# Mutating a minibinder against a PARP catalytic domain-containing protein

The target was a PARP catalytic domain-containing protein from Rotaria socialis.

Target sequence: MFHAFDFKPLRRYKSGTDKTYIGFHQTKPEYAIGIAKTGFRISSTPPQMLGFGVYFARSFKDTGGKARSSGAFICAEVNMKRVRVVNYSELCEVQNTDAWWNEYDTIYYAHEQENRDEFCVKDPAQILNWIIIIDDDRLRRYGLDTDFNNTCCNCI

Starting minibinder: MPPRIRVPITDPDALPIRLIERLRAQGELQRGAVLRRIDSDDDGQTFELLASADDEIDDDELAR

All structures and binding outcomes here were predicted by computation, and none was measured in an assay.

## 1. R31L + L35M

R31L + L35M was predicted to be deleterious relative to the starting design. Binder Arg31 had made a backbone hydrogen bond with target Trp130, while binder Leu35 had packed against target Ile131 and Ile133 and paired its backbone with Ile132 and Ile134. The variant had no reliable pose. Flexible methionine may have supported this strand pairing less well, but either mutation could have been responsible.

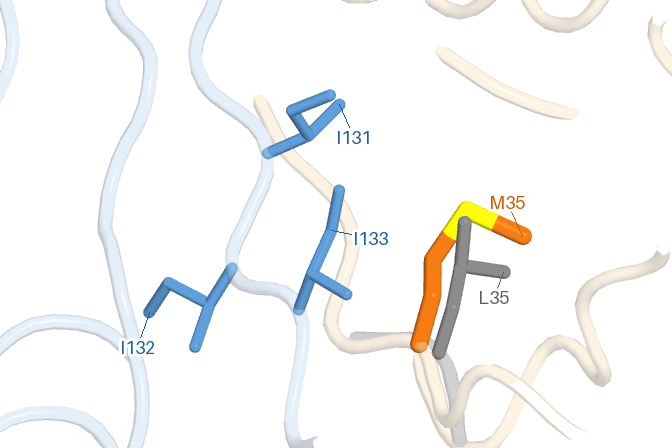
L35M beside target Ile131, Ile132 and Ile133, with the old side chain gray, the new one orange and target residues blue. Each close-up shows one of several predicted models, with close polar atoms joined by dashes; the discussion ignores those that don't recur across predictions.

## 2. L35F + L62D

L35F + L62D scored far below the starting design, and its placement on the target was uncertain. Phenylalanine may have been too bulky for the spot that binder Leu35 filled against target Ile131 and Ile133. Binder Leu62 had only grazed target Leu139, though aspartate would also be a poor partner for that nonpolar residue.

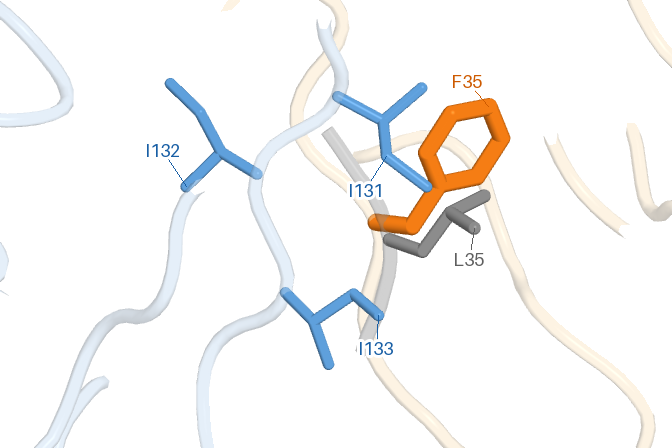
L35F with target Ile131, Ile132 and Ile133.

## 3. P16R + L23F + R24D

P16R + L23F + R24D was expected to reduce affinity sharply. In the binder's first helix, Pro16 had rested on target Phe7, Phe24 and Cys75, Leu23 had touched target Ile131, and Arg24 had formed a salt bridge with target Glu77. No dependable pose emerged. Plausible costs included placing a charge on a nonpolar patch and turning a salt bridge into repulsion. The starting design remained the best so far.

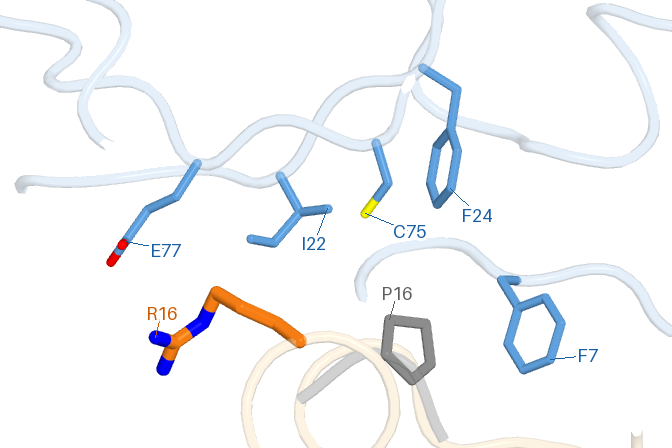
P16R with target Phe7, Phe24, Cys75 and Glu77.

## 4. P16A + A63L

P16A + A63L was predicted to be strongly beneficial and became the best design so far. The binder shifted, with Ala16 packing on target Phe73 and Cys75 where proline had met Phe7, Phe24 and Cys75. Binder Asp13 gained packing against target Phe24 and Ser59, and a hydrogen bond to Ser59. Binder Leu63 lost alanine's backbone hydrogen bond with target Arg140 and found no steady partner.

Small, helix-friendly alanine may have let the first helix seat better, although the two mutations were not tested apart.

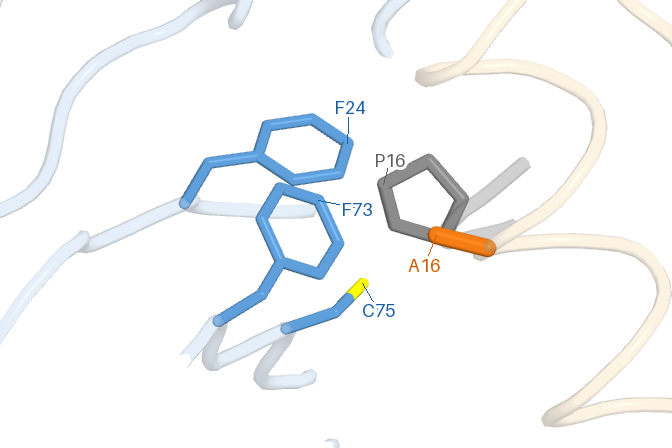
P16A with target Phe24, Phe73 and Cys75, the old binder laid onto the new pose.

## 5. A14D + G32F

A14D + G32F scored below the best design so far. Binder Ala14 had brushed target Leu10, whereas aspartate made no lasting contact. Binder Gly32 had hardly reached target Trp130, and phenylalanine packed on both Trp130 and Ala36.

The pose moved, however. Binder Leu29 and Arg31 gained packing, but binder Ile17, Ile20 and Leu35 lost it with target Ile22, Cys75 and Ile131, respectively. Those losses may have outweighed the new aromatic contact.

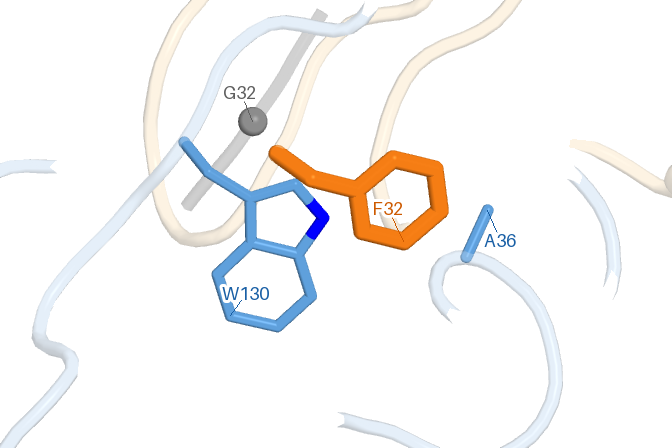
G32F with target Ala36 and Trp130.

## 6. I9T + G32F

I9T + G32F was expected to reduce affinity compared with the best design so far. Binder Phe32 again covered target Ala36 and Trp130, while loop position 9 had no steady target contact as either residue. Binder Ile17 lost target Ile22, and binder Arg36 lost its salt bridge with target Asp136. Polar threonine might have unsettled the binder's own loop, but the contacts did not establish a cause.

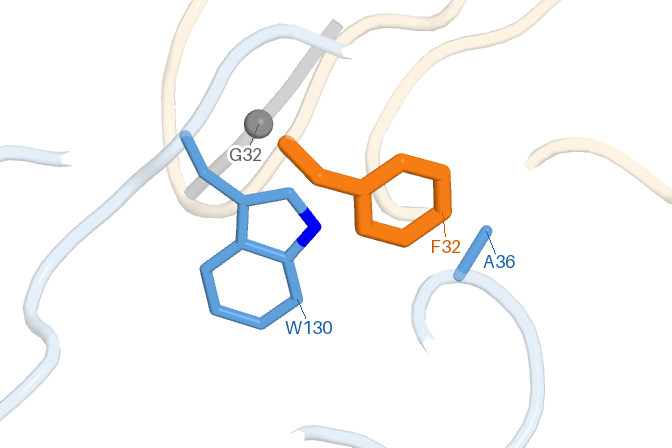
G32F next to target Ala36 and Trp130.

## 7. A14D + I20M

A14D + I20M was predicted to be neutral and was not kept. Binder Asp14 again gave up the slight contact with target Leu10. At binder position 20, methionine preserved isoleucine's packing on target Cys75 and Ile131 and exchanged Glu77 for Asn129, suggesting that either hydrophobic side chain could fit. As the pose shifted, binder Ile17 lost target Ile22 and binder Leu29 lost target Asn129.

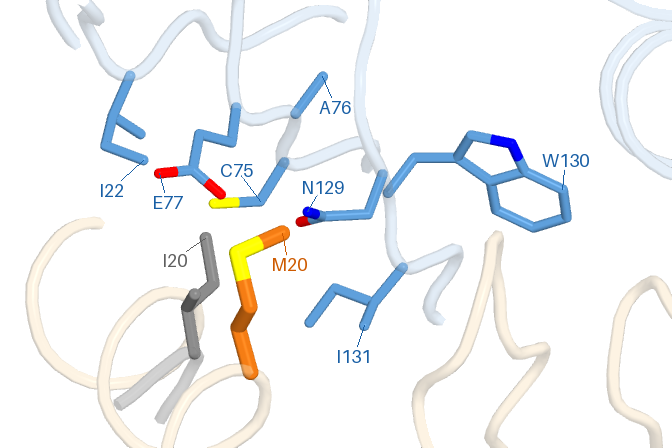
I20M with target Cys75, Glu77, Asn129 and Ile131.

## 8. D13V + I20R

D13V + I20R was predicted to be deleterious against the best design so far. Binder Val13 extended its packing to target Phe7 and Phe60 but could not make aspartate's hydrogen bonds to Ser59 and the Phe60 backbone. Binder Arg20 gained a salt bridge with target Glu77 and a hydrogen bond to Asn129, while giving up Cys75. The new contacts apparently failed to repay the loss of a polar anchor, of hydrophobic packing, or of both.

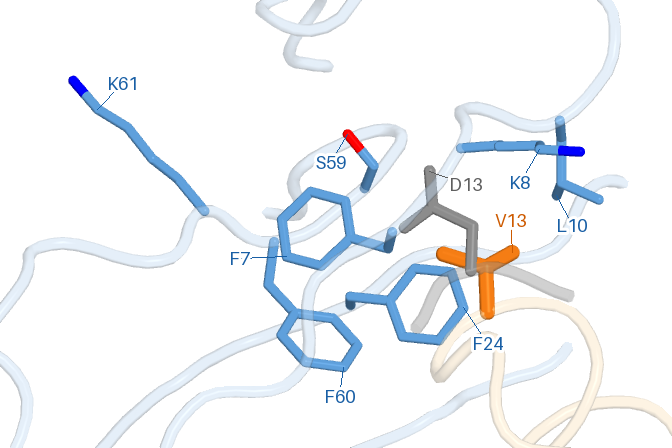
D13V with target Phe7, Leu10, Phe24, Ser59 and Phe60.

## 9. L35V + R36F

L35V + R36F scored far below the best design so far and could not be placed reliably. Binder Leu35 had packed on target Ile131 within the paired strand, and shorter valine may have reached it poorly. Binder Arg36 had formed a salt bridge with target Asp136, which phenylalanine cannot do. Leucine 35 had now been replaced by longer, bulkier and shorter residues with poor results, though always alongside another mutation.

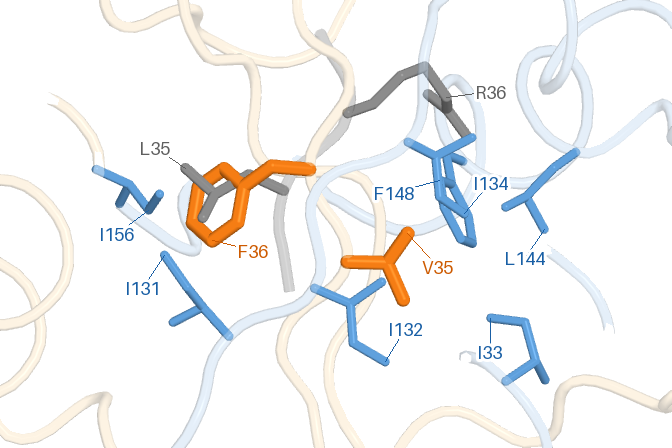
L35V + R36F with target Ile131, Ile132 and Ile134.

## 10. R24V + R31M

R24V + R31M was expected to reduce affinity greatly relative to the best design so far. Binder Val24 merely packed on target Asn129, where arginine had hydrogen-bonded to it and formed a salt bridge with Glu77. Binder Met31 packed on target Asn129 and Trp130, and the backbone bond to Trp130 passed to binder Gly32. In the altered pose, binder Ile20 also lost target Ile131. Removing arginine 24's polar contacts was a plausible, though unisolated, cause.

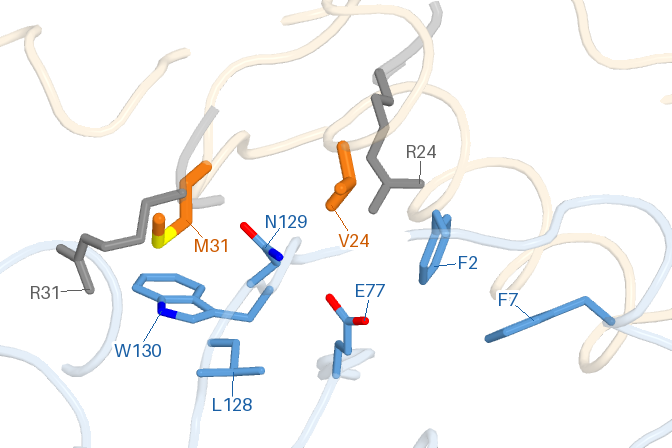
R24V + R31M with target Glu77, Asn129 and Trp130.

## 11. E21F + A33F

E21F + A33F was predicted to be strongly deleterious compared with the best design so far. Binder Glu21 had skimmed target Phe5, and phenylalanine made no steady contact. Binder Phe33 kept alanine's backbone bonds with target Trp130 and Ile132 but added no packing. The binder moved, separating its Leu19 from target Ile133 and its Leu29 from target Asn129. The added bulk may have displaced the helix without providing anything in return.

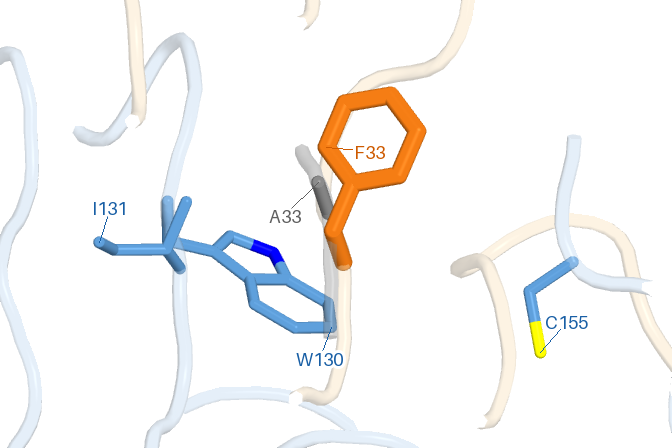
A33F with target Trp130, Ile131 and Cys155.

## 12. A14D + G32F + D59Y

A14D + G32F + D59Y scored below the best design so far. Binder Asp59 had no steady partner in that design, whereas tyrosine lay against target Ile33, Ala36 and Lys37. Binder Phe32 met target Ala36 and Trp130, and Asp14 held no contact.

The accompanying shift cost binder Asp13 its hydrogen bond to target Phe60, Ile17 its packing on target Ile22, and Arg36 its salt bridge with target Asp136. These losses may have cancelled the value of the added rings.

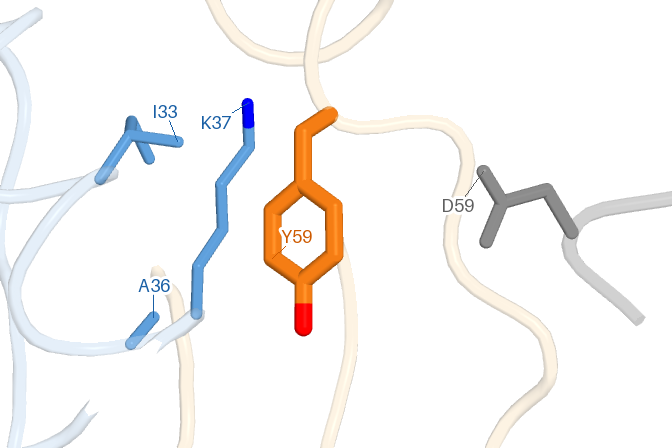
D59Y with target Ile33, Ala36 and Lys37, the old binder laid onto the new pose.

## 13. A16V + Q45E

A16V + Q45E fell far below the best design so far in predicted affinity. Binder Val16 kept target Cys75 but touched Phe24 in place of Phe73. The pose changed, with binder Asp13 losing target Phe24 and binder Ile20 losing target Cys75. Since position 45 had no steady target contact before or after, crowding by branched valine was the likelier explanation, consistent with alanine's earlier showing.

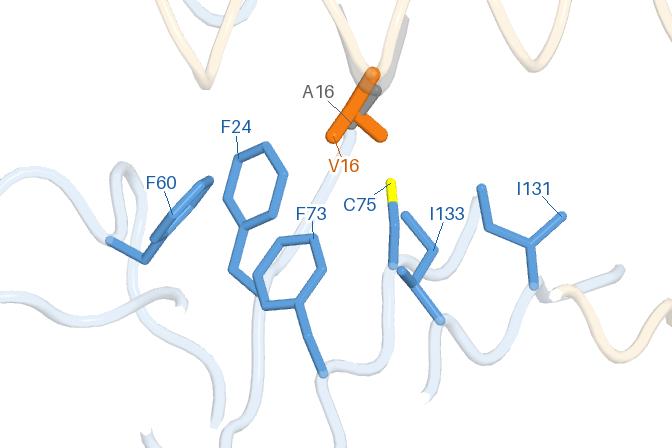
A16V with target Phe24, Phe73 and Cys75.

## 14. I20M + G32F

I20M + G32F was expected to enhance affinity and became the best design so far, retaining P16A + A63L. Binder Met20 packed on target Cys75, Asn129 and Ile131, and binder Phe32 on target Ala36 and Trp130. In the shifted pose, binder Arg24, Leu29 and Arg31 gained packing on target Phe2, Ile131 and Trp130, respectively, although Ile17 lost target Ile22.

Neither mutation had produced a gain with other partners. They may have complemented each other, or their earlier partners may have masked a benefit.

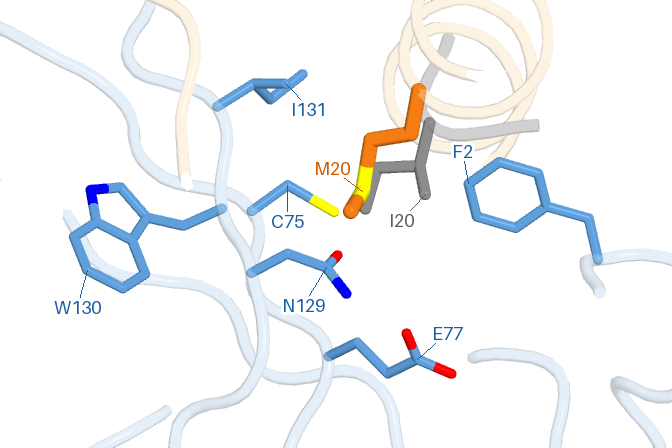
I20M with target Phe2, Cys75, Asn129 and Ile131.

## 15. I9T + A14D

I9T + A14D was predicted to be deleterious relative to the new best design. Neither binder position held a steady target contact before or after. With the pose shifting, binder Arg24 lost target Phe2, while binder Asp59 gained a salt bridge with target Lys37. The contacts did not explain the decline, but a cost within the binder would fit the lack of improvement in every variant carrying either mutation.

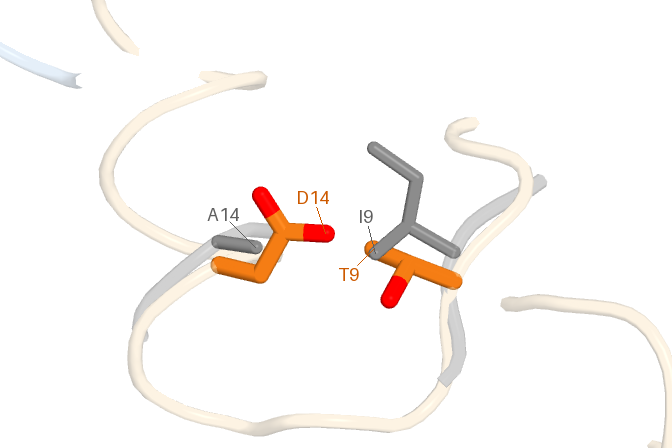
I9T + A14D, with no target residue close enough to be drawn.

## 16. V34I + D59Y + L62I

V34I + D59Y + L62I scored above the best design so far and was kept. Binder Ile34 retained valine's contact with target Ile132 and also reached target Ile33. Binder Tyr59 packed on target Ile33, Ala36 and Lys37, where aspartate had no steady contact, and Ile62 lightly touched target Ile33 and Ile134.

The pose adjusted so that binder Leu63 met target Pro29 and Glu30, and binder Ile17 regained target Ile22. Together, the mutations probably improved coverage of the target helix around Ile33.

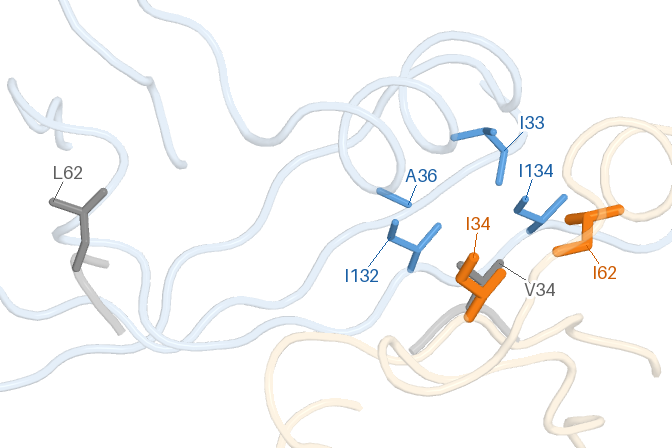
V34I + L62I with target Ile33, Ala36, Ile132 and Ile134.

## What the predictions favored

The best design overall carried P16A + I20M + G32F + V34I + D59Y + L62I + A63L. It scored far above the start, with a confidently predicted interface.

Final minibinder: MPPRIRVPITDPDALAIRLMERLRAQGELQRFAILRRIDSDDDGQTFELLASADDEIDYDEILR

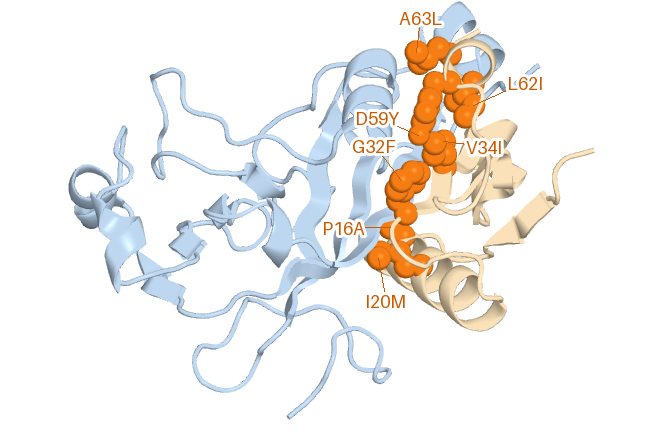
The final complex, with the target pale blue, the binder pale orange and side chains that differ from the start as orange spheres.

The predictions favored pairing the backbone of binder residues 31 to 37 with target Trp130 through Asp136. Along this stretch, the preferred side chains were an aromatic at 32 against target Trp130, alanine at 33, an aliphatic residue at 34, leucine at 35 against target Ile131, and arginines at 36 and 37 near target Asp136 and Asp135.

In the binder's first helix, they favored small alanine at 16 and a hydrophobic residue at 20 over target Cys75. Polar anchors flanked that patch, with Asp13 bonding to target Ser59 and Phe60, and Arg24 to target Glu77 and Asn129. In the second helix, Tyr59 and Leu63 covered the surface around target Ile33.

Because mutations came in combination, these preferences remained inferences. The predictions argued against larger residues at binder positions 16 and 33, replacing Leu35, removing the polar anchors, and polar substitutions at 9 and 14. New contacts were often not enough when established ones were lost elsewhere.